Researcher: An arginine sits on a loop beside the helices at this site on the target, an OmpR/PhoB-type domain-containing protein from Chloroflexota. The binder is a nanobody, and both chains are numbered sequentially.

Target: MPEAFQPGTSPAGRLVLDPLSRRVWVAGTEVNPALSVPQFRLLEALYNHRGSVVARQDLVVAVWGDEEATGVSEQALDALVRRLRDRLAGLDRSHDYLLTVRGYGLRLDNPPARS

Starting binder: QVQLVESGGGLVQVGGSLRLSCVVSGSISSLGTMGWYRQAPGKRREMVADIFSNGEIEYAGSVKGRFTISRDNAKKTSYLQMNNVKPEDTGVYYCRLGNLRDYWGQGTQVTVSS

Modeller: The structures and outcomes here are predictions and may not reflect real binding. That arginine, target Arg50, faces the binder's CDR2. Target Asn48 and His49 meet CDR1 and CDR3, and target Leu20 meets the framework. Each round edits the template, the best design so far.

Researcher: What does p.Asn99Ile in CDR3 do to affinity?

Modeller: It reduces predicted affinity. Asn99 hydrogen-bonds to target His49 and, through its backbone, to target Asn48. With isoleucine, no reliable placement emerges. A branched, nonpolar side chain may suit this polar spot poorly.

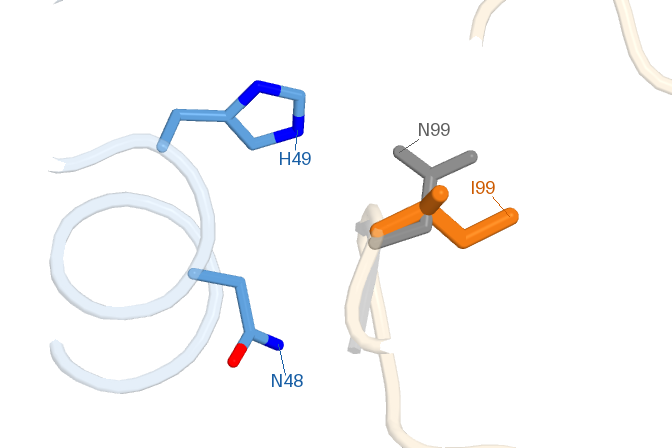
Binder p.Asn99Ile near target Asn48 and His49, with the old side chain gray, the new one orange and target residues blue. Dashes in these pictures mark polar contacts in a single prediction; some don't hold up in repeat predictions, and the text doesn't count them.

Researcher: Would p.Leu100Phe in CDR3 hurt the binder's grip?

Modeller: No, the predicted grip improves, and this becomes the template. Leucine touches target Asp58 and Ala62, while phenylalanine also reaches Ala45, His49 and Val54. The larger ring probably fills this patch better, outweighing the loss of binder Glu58's salt bridge to target Arg50 and binder Asn99's bond to His49.

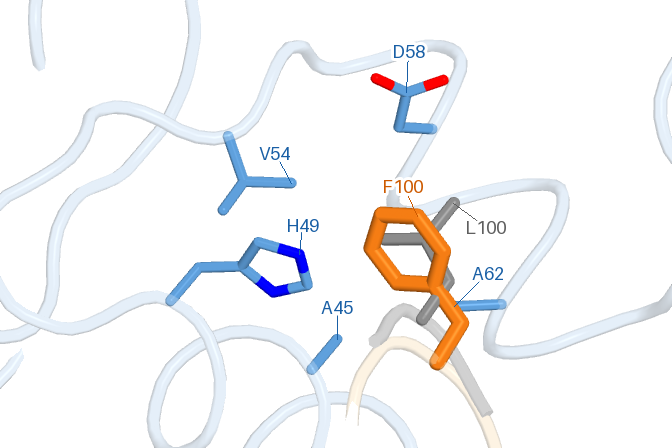
Binder p.Leu100Phe among target Ala45, His49, Val54, Asp58 and Ala62.

Researcher: Relative to the template, is p.Phe52Asp in CDR2 tighter or looser?

Modeller: Far looser, by prediction. Phe52 lies against target Tyr47 and Arg50, and the aspartate variant has no dependable pose. A negative charge apparently cannot replace the ring's broad surface, even beside an arginine.

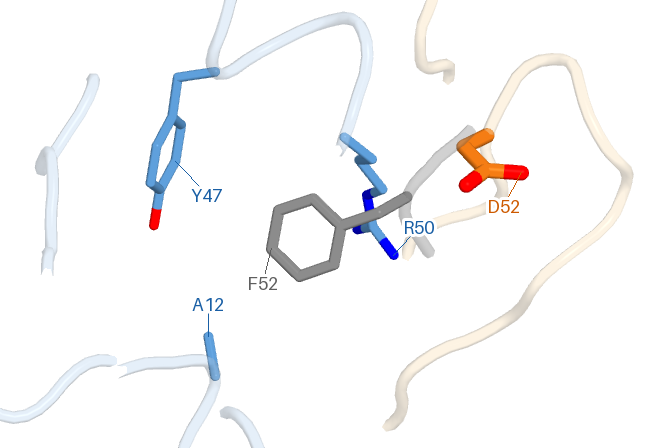
Binder p.Phe52Asp near target Ala12, Tyr47 and Arg50.

Researcher: Predict the consequence of p.Ser30Val in CDR1 with p.Gly98Arg, p.Asn99Asp and p.Phe100Tyr in CDR3.

Modeller: Much weaker engagement is expected. In the template, Ser30 hydrogen-bonds to target His49, Gly98 and Asn99 adjoin target Asn48, and Phe100 fills its patch. The variant cannot be placed with confidence, and no single edit can be blamed.

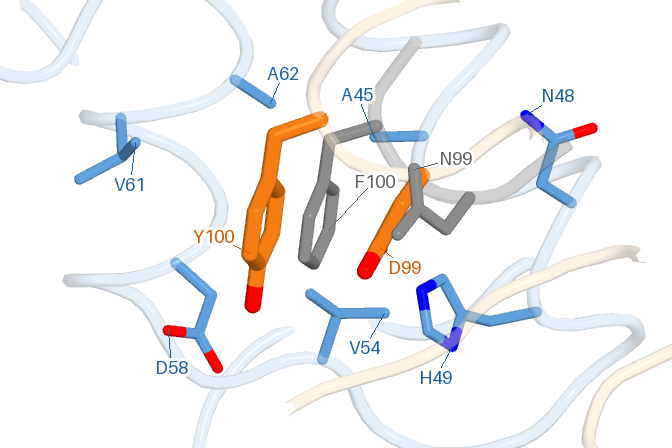
Binder p.Phe100Tyr and p.Asn99Asp near target Asn48, His49, Val54 and Asp58.

Researcher: After p.Ser53Val in CDR2, does binding go down?

Modeller: Yes, predicted binding falls. Ser53 hydrogen-bonds to the backbone of target Arg50, whereas valine has no hydroxyl and only grazes that loop. Neighbouring binder Phe52 and Asn54 lose packing too, so the branched side chain may disturb CDR2.

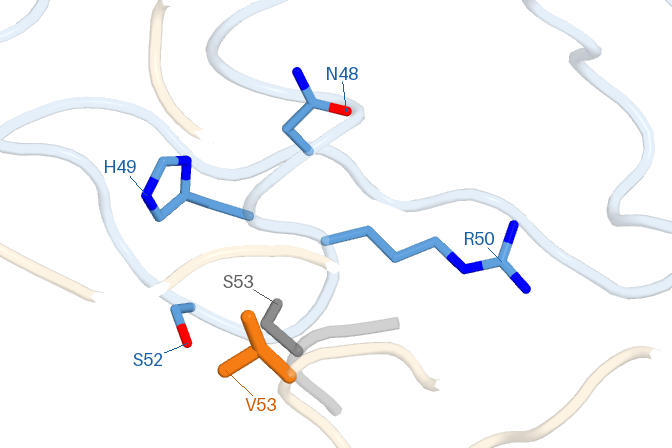
Binder p.Ser53Val near target Asn48, His49, Arg50 and Ser52.

Researcher: How would p.Gly98Ser in CDR3 change the interaction?

Modeller: It is predicted to weaken it. Glycine skims target Asn48 and serine hydrogen-bonds to it, but binder Thr33 loses its backbone pairing with Asn48, and Ser53 and Arg96 lose hydrogen bonds too. New salt bridges elsewhere don't compensate. Even a small side chain may crowd this spot.

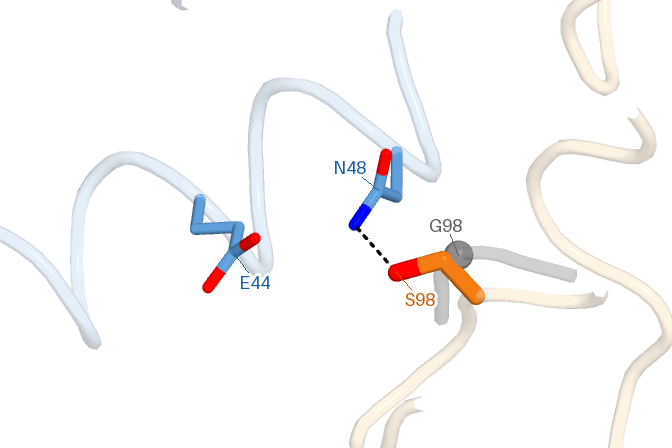
Binder p.Gly98Ser near target Glu44 and Asn48.

Researcher: What does p.Asn54Asp in CDR2 do to affinity?

Modeller: It raises predicted affinity, giving a new template. Aspartate keeps asparagine's packing against target Arg50 and adds a salt bridge, while binder Glu56 trades its own bridge for packing. Position 54 may be the better place for Arg50's charged partner.

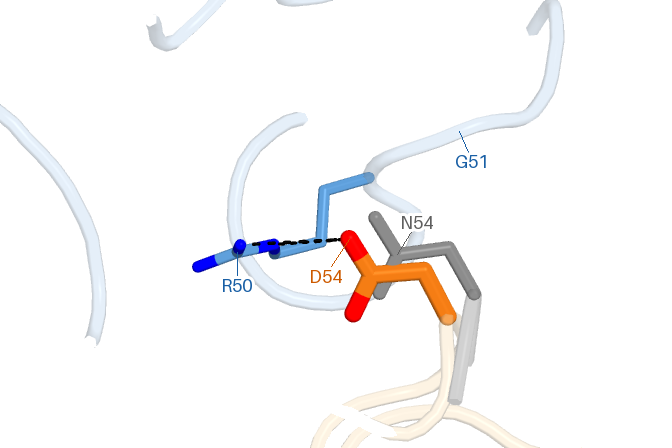
Binder p.Asn54Asp beside target Arg50 and Gly51.

Researcher: Would p.Arg96Leu in CDR3 hurt the grip?

Modeller: Yes, severely, in the prediction. Arg96 rests against target Pro19, and leucine leaves the complex without a credible pose. That contact alone hardly explains the drop, though arginine's reach and charge near target Glu44 may matter.

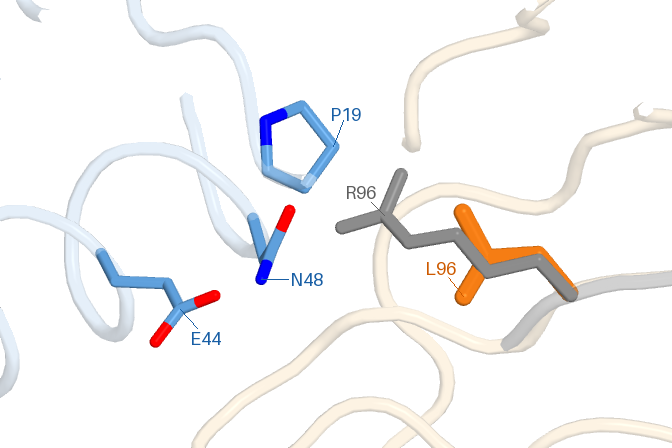
Binder p.Arg96Leu, laid onto the earlier design's pose, near target Pro19, Glu44 and Asn48.

Researcher: Is p.Phe52Gln in CDR2 tighter or looser than the template?

Modeller: It is modelled as much looser. The ring now spans target Ala12, Tyr47 and Arg50, while glutamine merely brushes Ala12 and Arg50. Since a neutral replacement also fares badly, losing the ring is the likely problem.

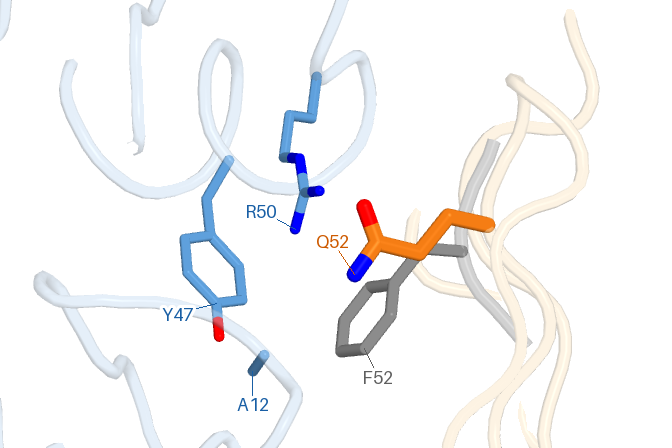
Binder p.Phe52Gln near target Ala12, Tyr47 and Arg50.

Researcher: Predict the consequence of p.Thr33Val in CDR1, p.Ile57Thr and p.Glu58Gly in CDR2, and p.Asp102Asn in CDR3.

Modeller: Stronger engagement is expected, and the template takes them all. Val33 keeps the backbone pairing with target Asn48 and swaps a hydrogen bond for packing. Asn102 replaces a like-charge approach to target Glu44 with a hydrogen bond. Position 57 stays peripheral. Gly58 gives up glutamate's contacts with target Ser10 and Ala12, but binder Tyr59 now pairs backbones with Ser10, and Lys64 leans against it. Glycine may let that loop approach, though this round isolates no edit.

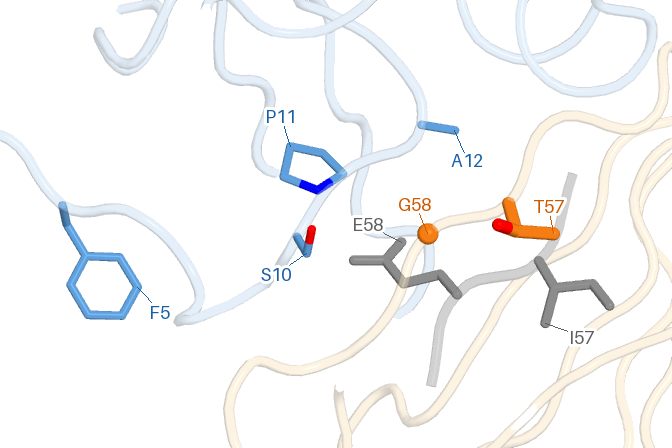
Binder p.Glu58Gly and p.Ile57Thr near target Ser10, Pro11 and Ala12.

Researcher: After p.Phe52Lys, p.Glu56Trp and p.Gly58Val in CDR2, plus p.Asn99Ala in CDR3, does binding go down?

Modeller: Yes, predicted binding drops sharply. The pose shifts, Lys52 scarcely reaches target Arg50, and Trp56 meets target Pro11 instead of Arg50. Val58 makes only glancing contact, binder Tyr59 loses its pairing with target Ser10, and Ala99 keeps the backbone bond to target Asn48. Removing the ring is a plausible cause, but the effects are entangled.

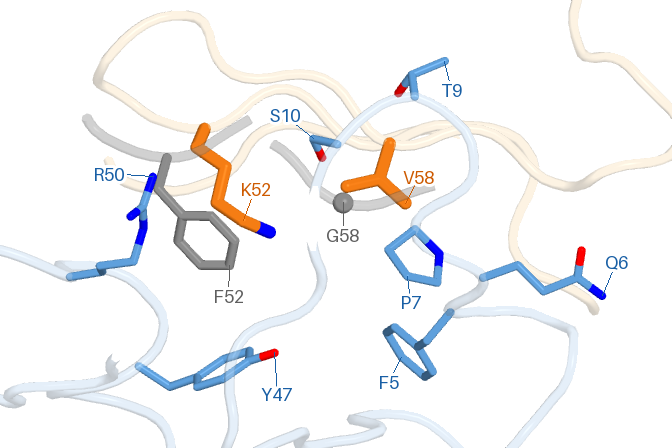
Binder p.Phe52Lys and p.Gly58Val near target Thr9, Ser10, Tyr47 and Arg50.

Researcher: How would p.Ser53Gln in CDR2 change the interaction?

Modeller: Little change is predicted, so the template stays. Serine by now only skims target Arg50 and Ser52, and glutamine makes no lasting contact. Unlike the earlier valine edit, this one has no hydrogen bond to lose.

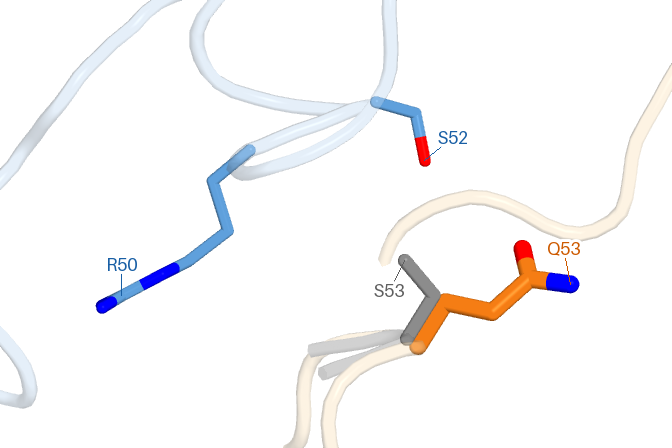
Binder p.Ser53Gln near target Arg50 and Ser52.

Researcher: What does p.Gly32Arg in CDR1 do to affinity?

Modeller: It greatly reduces predicted affinity. Gly32 lightly touches target Asn48 and His49, and with arginine no trustworthy pose remains. There is probably no room for a long side chain beside binder Val33's backbone pairing.

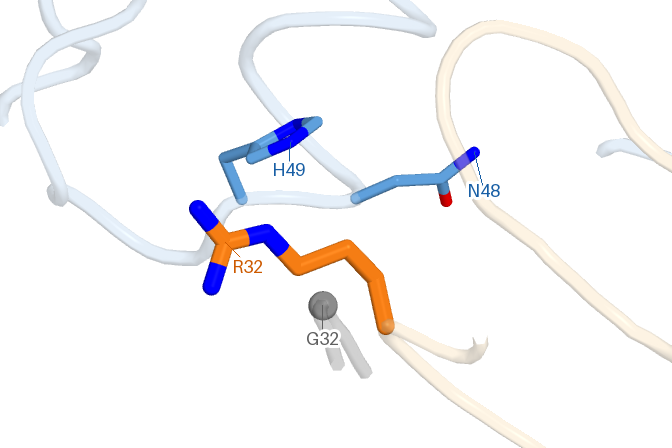
Binder p.Gly32Arg near target Asn48 and His49.

Researcher: Would p.Phe52Tyr in CDR2 hurt the grip?

Modeller: Yes, the modelled grip weakens, though less than with the nonaromatic replacements. Tyrosine keeps target Tyr47 and Arg50 but trades Ala12 for Asn48. Binder Asp54 loses its salt bridge and Tyr59 its backbone pairing, suggesting that the hydroxyl nudges CDR2 out of position.

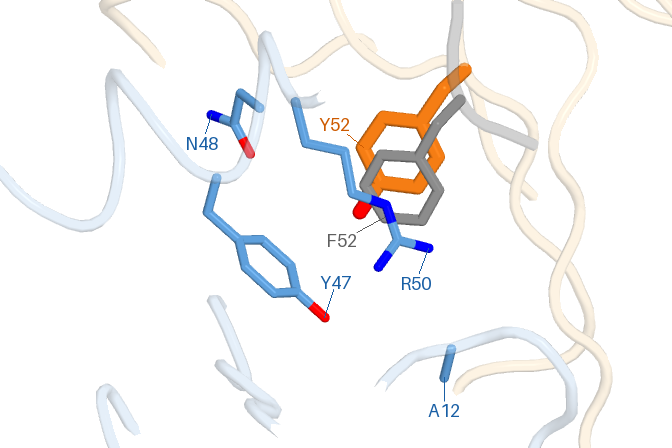
Binder p.Phe52Tyr near target Ala12, Tyr47, Asn48 and Arg50.

Researcher: With p.Phe52Gln and p.Gly58Leu in CDR2, and p.Gly98Phe and p.Phe100Met in CDR3, is the binder tighter or looser?

Modeller: Far looser, as computed, with no convincing placement. The rings against target Arg50 and Val54 both go, and bulk replaces glycines near target Ser10 and Asn48. Gln52 is damaging by itself, so the others' shares are unknown.

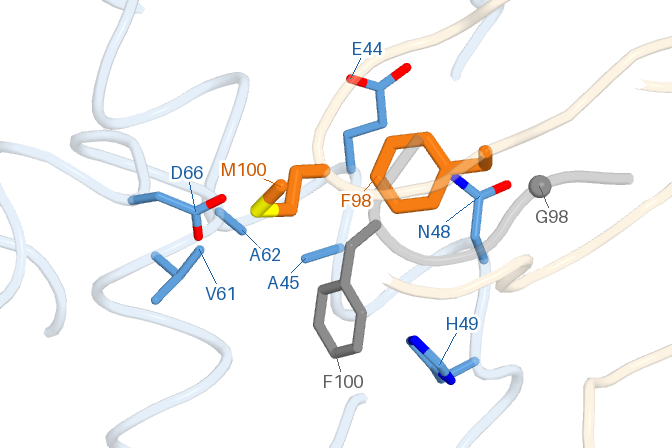
Binder p.Phe100Met and p.Gly98Phe near target Ala45, Asn48, His49 and Ala62.

Researcher: Predict the consequence of p.Asn102Asp in CDR3.

Modeller: Essentially no change in engagement is expected, and the template stays. The hydrogen bond to target Glu44 reverts to a like-charge approach at no clear cost. The earlier combined gain therefore probably comes from the edits at 33, 57 or 58.

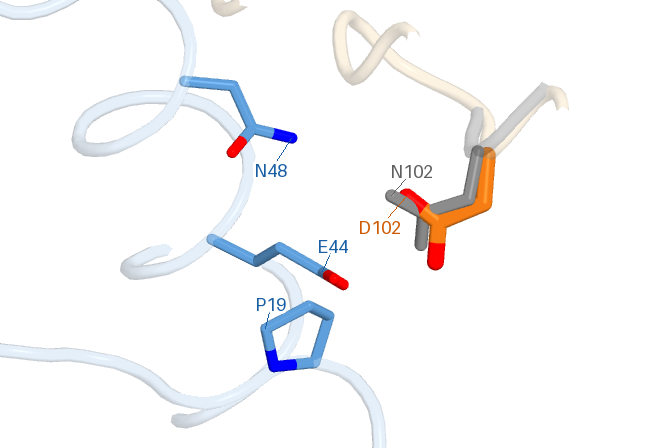
Binder p.Asn102Asp near target Pro19, Glu44 and Asn48.

Researcher: Which design is best overall?

Modeller: The current template, predicted to bind far better than the start. It carries p.Thr33Val, p.Asn54Asp, p.Ile57Thr, p.Glu58Gly, p.Leu100Phe and p.Asp102Asn.

Final binder: QVQLVESGGGLVQVGGSLRLSCVVSGSISSLGVMGWYRQAPGKRREMVADIFSDGETGYAGSVKGRFTISRDNAKKTSYLQMNNVKPEDTGVYYCRLGNFRNYWGQGTQVTVSS

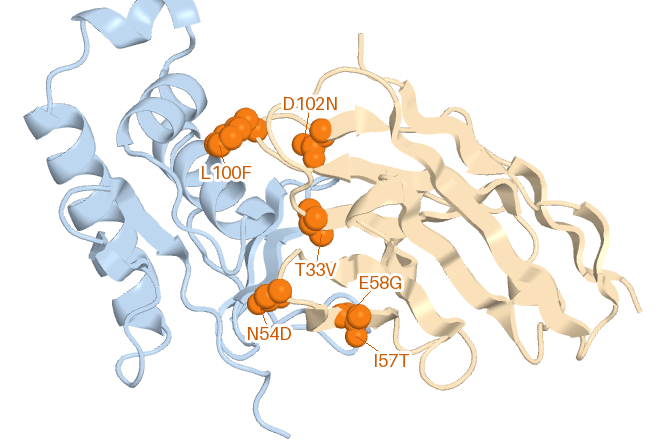
The whole final complex, with the target pale blue, the binder pale orange and side chains that differ from the start as orange spheres.

Researcher: What does this target want from a binder?

Modeller: The predictions favor phenylalanine at binder position 52, against target Ala12, Tyr47 and Arg50, and at 100, against target Ala45, His49, Val54 and Asp58. They favor aspartate at 54 to pair with Arg50, arginine at 96 beside target Pro19, and asparagine over isoleucine at 99.

Backbone bonds join binder Val33 and Asn99 to target Asn48, and binder Tyr59 and Gly61 to target Ser10 and Gly8, respectively, possibly helped by glycine at 58. Binder Tyr37, Arg45 and Trp104 cover target Leu20, though no edit tests them.

Position 102 accepts asparagine or aspartate, and 53 tolerates glutamine, although valine fares worse on an earlier template. Above all, the predictions argue against replacing Phe52, even with tyrosine, and against adding side chains at Gly32 or Gly98, where the binder closes around target Asn48.